Mutating a nanobody against a cupin barrel protein

The target is a Cupin 2 conserved barrel domain-containing protein from the Patescibacteria group.

Target sequence: MEKLKFPWGELIIVSTTKELSVGMDIITPGSTPDEPGTYLKKGVAIYYVIDGKGLFQNKPIKRGDLIKIKAGQKMFLKNNSRKNLKILCVYLPPYDDANIGHKNQ

Starting nanobody, numbered sequentially rather than by an antibody scheme: DVQLQESGGGLVQAGGSLRLSCAASGSISGIRALGWWRQAPGKEREFVARISYHTGIKLADSVKGRFTISIDSAENTLALQMNRLKPEDTAVYYCFARRRGDYWGQGTQVTVSS

Folding the sequences together gives this model.
């Protein structure tokens, strides 16, 4: 597994196949990996909260929550808590920055 | 906005090593890519290395095995370790960050002499 550091925390790349990619976002307190208005142009994503708590689209999320994200739906994770927020992220098709759009707020 | 400041450039003999650093400040949450590009005199700016959200590390073929890209988590500092430097690595090296748009540093000169 490839472990990468970012200003917002850490990313673990778990698996990438032709069909999907699996990674884990470890988001430090007060941080976000996202810009407001971010969305998938195609496909779907599944986020699963492994540990911690925070916000998804300004709604509370906590350990055990599962979020299904369809193309066109805004996605914005924020760790508004005092401990790390760990999110398992599955992207179908595999994550590609070219498949990421940005809507004005 | 994101502000990027490079350091660590200089003059080095072929075969030597340098470590470049890039300090990121300002609105650094939401950064999806951090990396290095370079521009030699009379040439276009070319890709060197990047760390990207959910896609990982990529290095240009010309630097694979010689350069290593990393982030120092304690200081929010992007680093480029450059080993076995060659005269063709001589260039201005630019730090790069992507959020919604692209952000660039001012550049740091690396000169590799024979």
């Amino acid at each position: 597994m490839e472990k990468l550091k970012f200003p917002w925390g850490e990313l673990i790349i778990v698996s990438t196949t032709k069909e999907l990619s699996v990674g884990m976002d470890i988001i430090t307190p007060g941080s976000t990996p996202d810009e407001p208005g971010t969305y998938l142009k195609k496909g779907v994503a599944i986020y699963y909260v492994i540990d911690g708590k925070g916000l998804f689209q300004n709604k509370p999320i906590k350990r055990g929550d599962l979020i299904k994200i369809k193309a066109g739906q805004k996605m914005f994770l924020k760790n508004n808590s005092r401990k790390n927020l760990k999110i398992l992220c599955v992207y179908l098709p595999p994550y590609d920055d070219a498949n990421i759009g940005h809507k004005n707020q | 906005d994101v502000q990027l400041q490079e350091s660590g450039g200089g003059l080095v003999q072929a075969g030597g090593s340098l470590r470049l650093s890039c300090a990121a400040s300002g609105s650094i949450s939401g950064i999806r890519a951090l990396g290095w590009w370079r521009q030699a005199p009379g040439k276009e700016r070319e890709f060197v290395a990047r760390i990207s959200y959910h896609t990982g590390i990529k290095l240009a073929d010309s630097v694979k095995g010689r350069f290593t890209i990393s982030i120092d988590s304690a200081e929010n500092t992007l680093a480029l370790q450059m080993n076995r430097l060659k005269p063709e690595d001589t260039a201005v090296y630019y730090c790069f960050a992507r959020r919604r748009g692209d952000y660039w540093g001012q550049g740091t000169q690396v000169t590799v002499s024979s």

All structures and binding effects here are computed, and only experiments could confirm them.

1. Leu34Asn, in CDR1, comes out far behind the starting design in the prediction. The binder's leucine rests against target Pro7, whereas asparagine hardly reaches it, and binder His54 also loses its hydrogen bond to target Asp25. A polar amide is probably a poor partner for the nonpolar proline ring. The starting design remains the current lead.

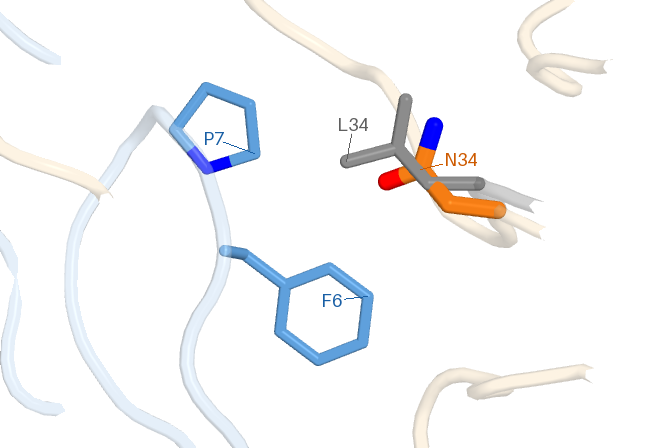
Leu34Asn beside target Phe6 and Pro7, with the old side chain in gray, the new one in orange and target residues in blue. Dashes in these pictures mark polar contacts in a single prediction; the text follows the consensus of the predictions, so the two can differ.

2. Gly30Ser + Tyr53Lys + Arg99Leu also falls far behind in the prediction. No reliable binding pose emerges, so only the old contacts can guide us. Binder Gly30 makes a backbone hydrogen bond with target Thr32, Tyr53 lies against target Trp8, Asp25, Pro33 and Tyr95, and Arg99 pairs with target Glu35. Disturbing any of these could be responsible.

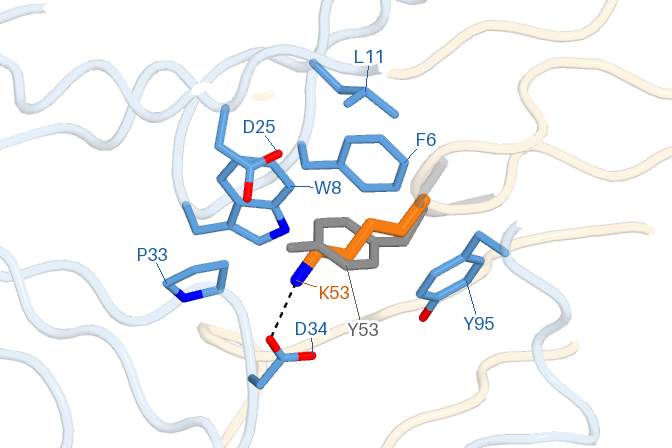
Tyr53Lys with target Phe6, Trp8, Leu11, Asp25 and Tyr95.

3. Ser29Asp comes out ahead in the prediction and becomes the current lead. The CDR1 serine only grazes target Thr32 and Glu35, while aspartate settles against Thr32. Binder Arg100 also trades packing on target Glu35 for a backbone hydrogen bond to it. The benefit may come from a closer fit along this target loop, since no salt bridge appears for the new charge.

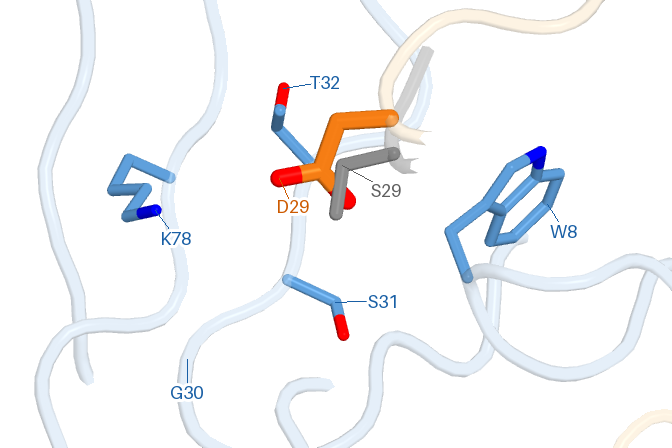
Ser29Asp near target Trp8, Ser31 and Thr32.

4. With Arg32Lys + Ser52Gln + His54Phe, the prediction puts the candidate ahead, and all three mutations are carried forward. In CDR1, Lys32 keeps the salt bridge to target Asp34 and swaps a hydrogen bond to Tyr95 for packing and a backbone bond at Pro33. In CDR2, Gln52 reaches target Asp97, which binder Arg98 releases. Phe54 gives up histidine's bond to target Asp25 but spreads across Leu11, Ile13, Ser21, Val22, Gly23, Tyr91 and Tyr95. That largely nonpolar surface should suit a phenyl ring, though this candidate alone cannot divide the credit.

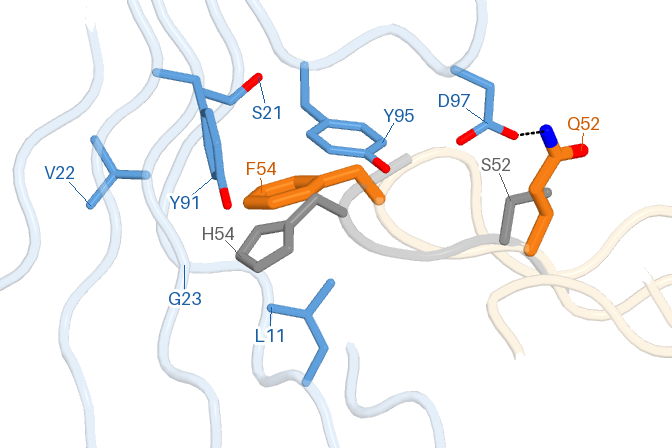
His54Phe and Ser52Gln with target Leu11, Val22, Tyr91, Tyr95 and Asp97.

5. Ile51Pro lands far behind the current lead in the prediction. This CDR2 isoleucine covers target Leu4 and Phe6, but proline merely brushes Lys5 and Phe6. Lost hydrophobic packing is a likely cause. Proline also restricts the backbone and removes its amide hydrogen, which could upset the neighboring CDR2 residues.

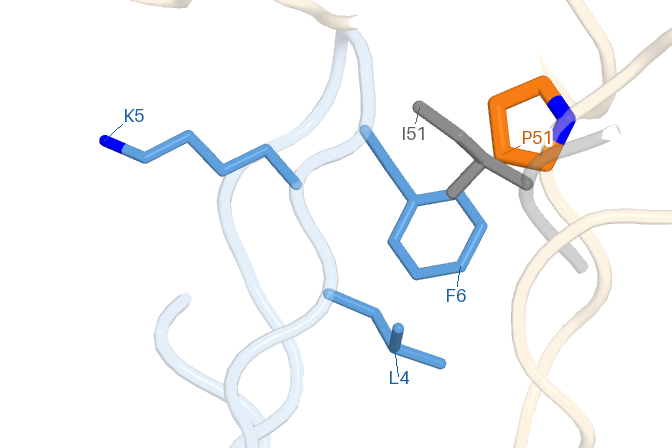
Ile51Pro beside target Leu4, Lys5 and Phe6.

6. Asp29Thr + Tyr53Val + Gly56Leu comes out far behind in the prediction, with no dependable model of the complex. In the current lead, binder Tyr53 touches target Phe6, Trp8, Leu11 and Tyr95 and hydrogen-bonds to Asp25. Valine has neither that reach nor a hydroxyl. However, replacing binder Asp29 beside target Thr32, or adding bulk at Gly56, may matter too.

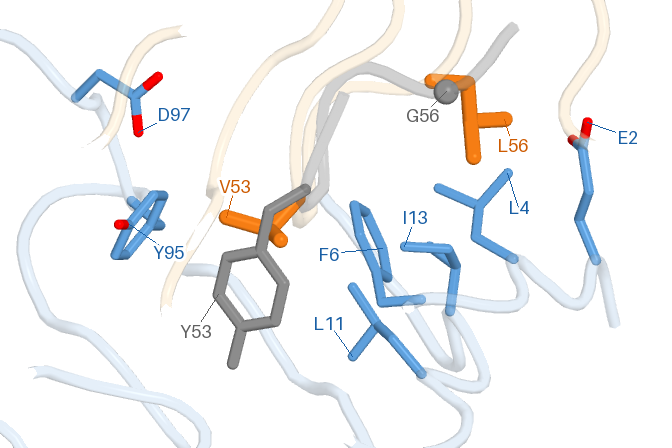
Tyr53Val and Gly56Leu with target Glu2, Leu4, Phe6, Leu11 and Tyr95.

7. The prediction places Tyr53Arg + Gly56Asn + Arg100Phe far behind as well, again without a trustworthy pose. The candidate puts a charge into the largely aromatic surroundings of binder position 53 and removes the CDR3 arginine that forms a salt bridge with target Glu35. Binder Gly56 scarcely meets the target, but its flexibility could help shape CDR2. These possibilities cannot be separated.

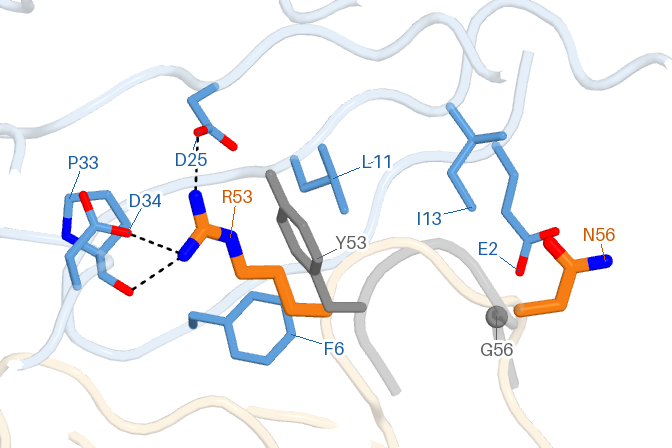
Tyr53Arg and Gly56Asn with target Glu2, Phe6, Leu11 and Asp25.

8. Phe54His, which restores the original residue, comes out behind in the prediction. Histidine hydrogen-bonds to target Ser21 and still touches Leu11, Val22, Tyr91 and Tyr95, but it loses Ile13 and Gly23. As a lone mutation, it shows that phenylalanine is preferred in this background. Covering the nonpolar surface appears to be worth more than the added polar bond.

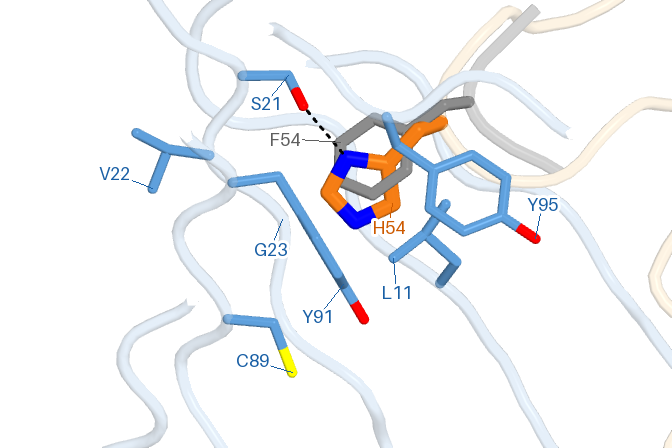
Phe54His among target Leu11, Ser21, Val22, Gly23, Tyr91 and Tyr95.

9. Lys32Arg + Tyr53Arg + Arg99Val ends up far behind in the prediction. Binder Arg32 leaves target Pro33 and Asp34 for Asp97, Ile100 and His102, and binder Gln52 loses its bond to Asp97. Arg53 keeps most of the tyrosine's neighbors and forms a salt bridge with target Asp25, while Val99 touches target Glu35 without pairing with its charge. New salt bridges do not rescue this combination, perhaps because they displace better-fitting contacts.

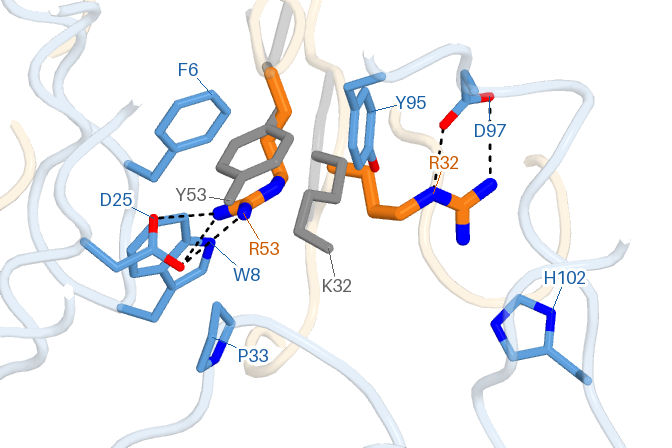
Tyr53Arg and Lys32Arg with target Trp8, Asp25, Pro33, Asp97 and His102.

10. For Gly30Asn + Arg99Tyr + Arg100Asn, the predicted result is far behind the current lead. Binder Asn30 bonds to the target backbone at Thr32 and Asp34, Tyr99 makes a backbone hydrogen bond to target His102, and Asn100 bonds to target Glu35. Against that, the CDR3 salt bridges to Glu35 disappear and binder Leu34 comes off target Pro7. The new hydrogen bonds may be poor compensation for those losses.

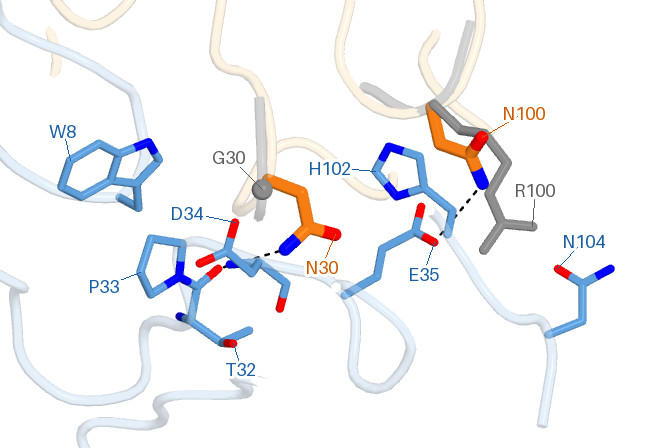
Gly30Asn and Arg100Asn with target Thr32, Asp34, Glu35 and His102.

11. Gly30Ser + Lys32Gln + Gly56Pro trails the current lead in the prediction. Binder Ser30 exchanges the backbone bond with target Thr32 for contacts at Asp34 and Glu35. Gln32 still bonds to the backbone of target Pro33 but, being neutral, cannot keep the salt bridge to Asp34. Pro56 has almost no contact. A weaker hold on the target's acidic loop is a plausible explanation.

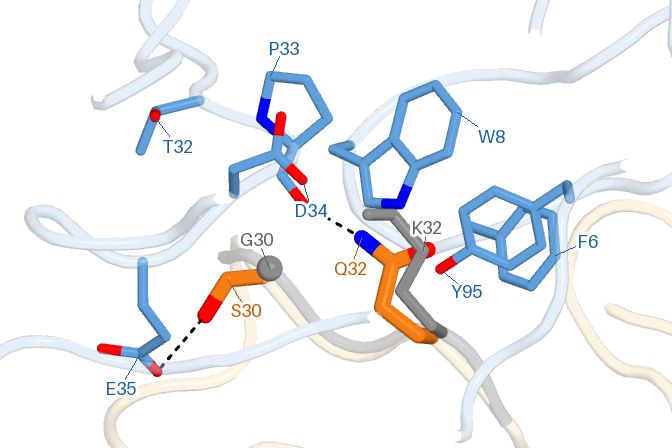
Gly30Ser and Lys32Gln along target Thr32, Pro33, Asp34 and Glu35.

12. Phe54Ile comes out behind in the prediction. Isoleucine retains target Leu11 and Tyr95 but no longer reaches Ile13, Ser21, Val22, Gly23 or Tyr91, although binder Tyr53 picks up Tyr91. Hydrophobicity alone therefore seems insufficient. Together with the histidine result, this suggests that the site prefers a side chain that is both broad and nonpolar.

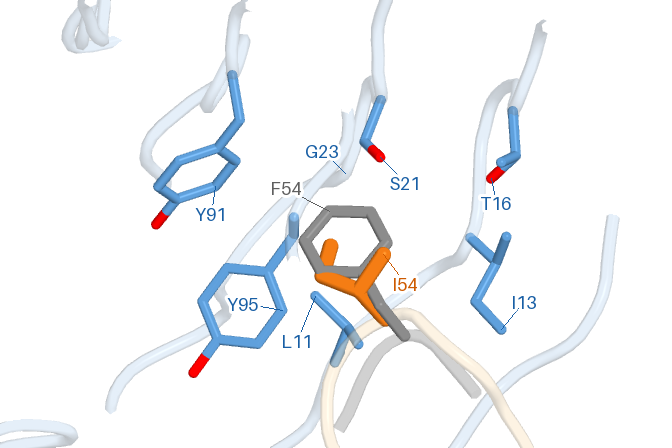
Phe54Ile with target Leu11, Ile13, Ser21, Gly23, Tyr91 and Tyr95.

13. Thr55Lys + Arg99Ser + Gly101Tyr moves ahead in the prediction and takes over as the current lead. In CDR2, Thr55 has no lasting contact, whereas Lys55 forms a salt bridge with target Asp96. In CDR3, Ser99 hydrogen-bonds to target Glu35 in place of arginine's salt bridge, and Arg100 loses its bridge there too. Tyr101 makes no consistent contact. The new lysine pairing is an appealing explanation, but it is not tested alone. Charge pairing with Glu35 is evidently dispensable in this combination.

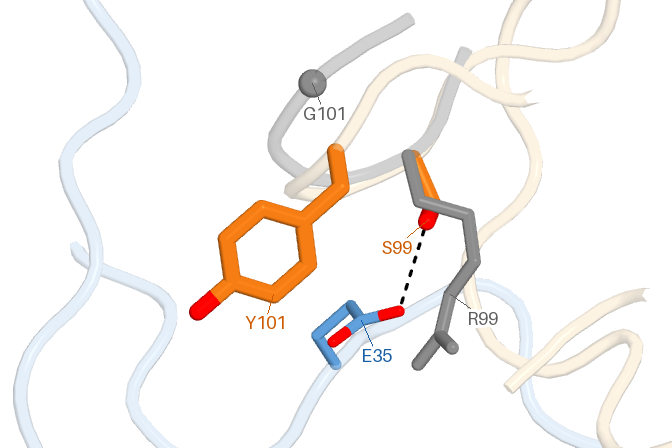
Arg99Ser and Gly101Tyr, shown with target Glu35.

14. Tyr53Trp + Gly56Ala + Arg100Leu drops far behind in the prediction. Binder Trp53 keeps the hydrogen bond to target Asp25 and much of the packing, adding Tyr91. Leu100 lies against target Glu35 and His102, and Ala56 only skims target Glu2. The contacts do not explain the decline. Strain from the larger ring or the loss of glycine is possible, as is a cost from removing the positive charge.

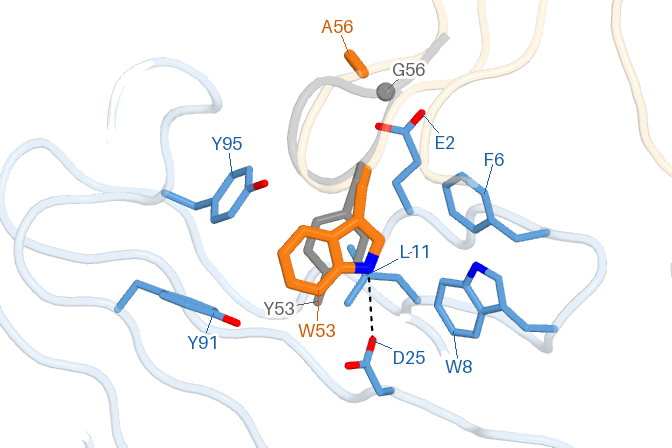
Tyr53Trp and Gly56Ala with target Glu2, Trp8, Asp25, Tyr91 and Tyr95.

15. Ile51Asp + Phe54Leu + Arg100Glu is far behind in the prediction and yields no credible pose. Each mutation has a possible cost. Asp51 puts a charge where isoleucine meets target Leu4 and Phe6, Leu54 removes the broad ring, and Glu100 brings a negative charge near target Glu35.

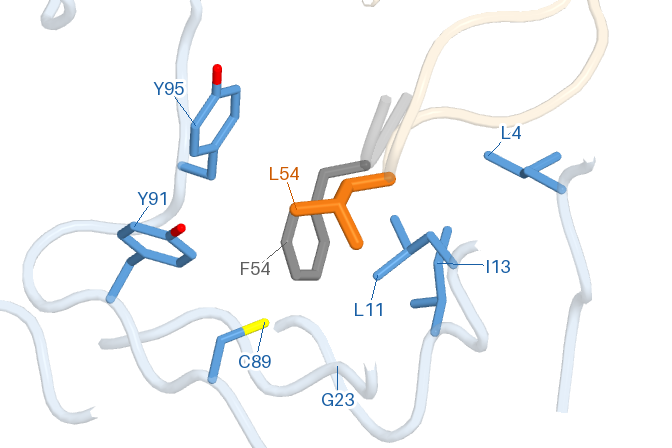
Phe54Leu laid onto the current lead's pose, with target Leu11, Ile13, Cys89, Tyr91 and Tyr95.

16. Ile31Met + Lys32Gly + Ile51Phe comes out far behind in the prediction. Binder Ile31 sits on target Pro7 and makes a backbone hydrogen bond to Trp8, and methionine keeps neither interaction. Gly32 abandons target Pro33 and Asp34. Phe51 still covers target Leu4 and Phe6 and adds Lys5, so the lost CDR1 contacts look the likelier cause, though the larger ring is not cleared.

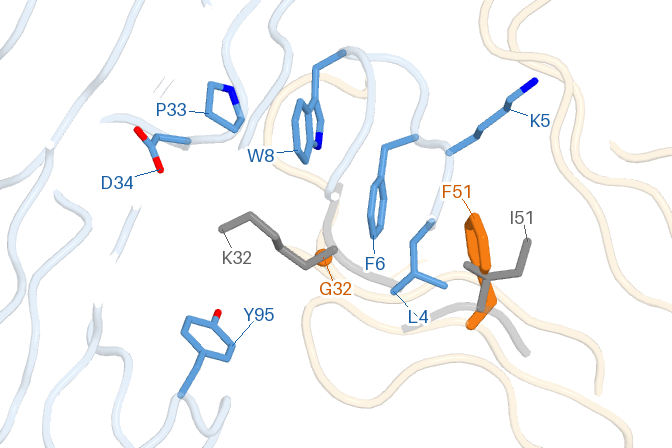
Lys32Gly and Ile51Phe with target Leu4, Lys5, Phe6, Pro33 and Asp34.

17. Tyr53Phe + Phe54Tyr + Gly56Asn finishes far behind in the prediction, and its pose is too uncertain to read. The aromatic changes remove the hydroxyl available to target Asp25 and add one over the largely nonpolar patch around target Leu11 and Val22. Either could be costly, but the glycine is replaced too, so the swap cannot take the blame alone.

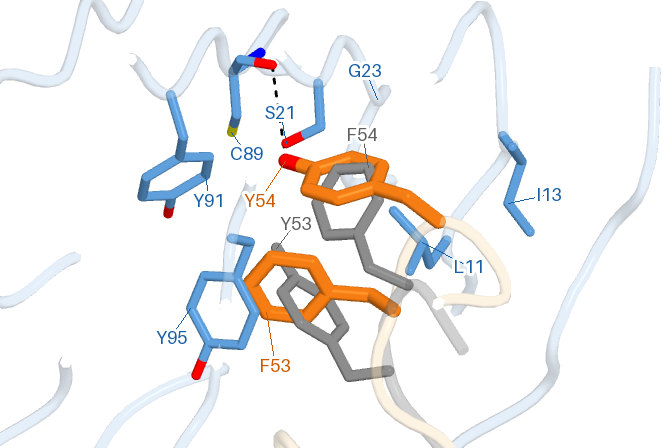
Phe54Tyr and Tyr53Phe with target Leu11, Ile13, Gly23, Tyr91 and Tyr95.

The best design overall is candidate 13, carrying Ser29Asp + Arg32Lys + Ser52Gln + His54Phe + Thr55Lys + Arg99Ser + Gly101Tyr. It comes out far ahead of the start in the prediction, with a confidently modelled interface.

Final sequence: DVQLQESGGGLVQAGGSLRLSCAASGSIDGIKALGWWRQAPGKEREFVARIQYFKGIKLADSVKGRFTISIDSAENTLALQMNRLKPEDTAVYYCFARSRYDYWGQGTQVTVSS

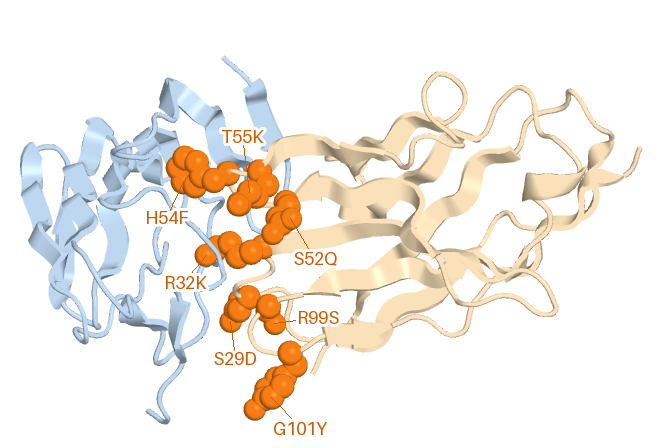
The whole final complex, with the target in pale blue, the binder in pale orange and side chains that differ from the start as orange spheres.

For this target, the predictions favor a nonpolar and aromatic center supplied by CDR2. Binder Phe54 covers the strand surface around target Leu11, Ile13, Val22 and Tyr91, where it does better than histidine or isoleucine. Tyr53 combines packing on target Phe6, Trp8 and Tyr95 with a hydrogen bond to Asp25. Binder Ile51 covers target Leu4 and Phe6, while Ile28, Ile31 and Leu34 meet target Pro7.

Around that center, the favored designs offer polar partners to the target's acidic loops: binder Lys32 for Asp34, Gln52 for Asp97, Lys55 for Asp96 and Ser99 for Glu35. These arrive in groups, so their individual value is uncertain. Binder Asp29, resting on target Thr32, helps on its own.

The clearest things to avoid are asparagine at binder position 34, proline at 51, and a smaller or more polar residue at 54. Every candidate replacing binder Gly30, Tyr53, Gly56 or Arg100 also falls behind, but always alongside other mutations, so keeping them is a reasonable precaution. Extra hydrogen bonds or salt bridges do not by themselves ensure better predicted binding, especially when existing packing is lost.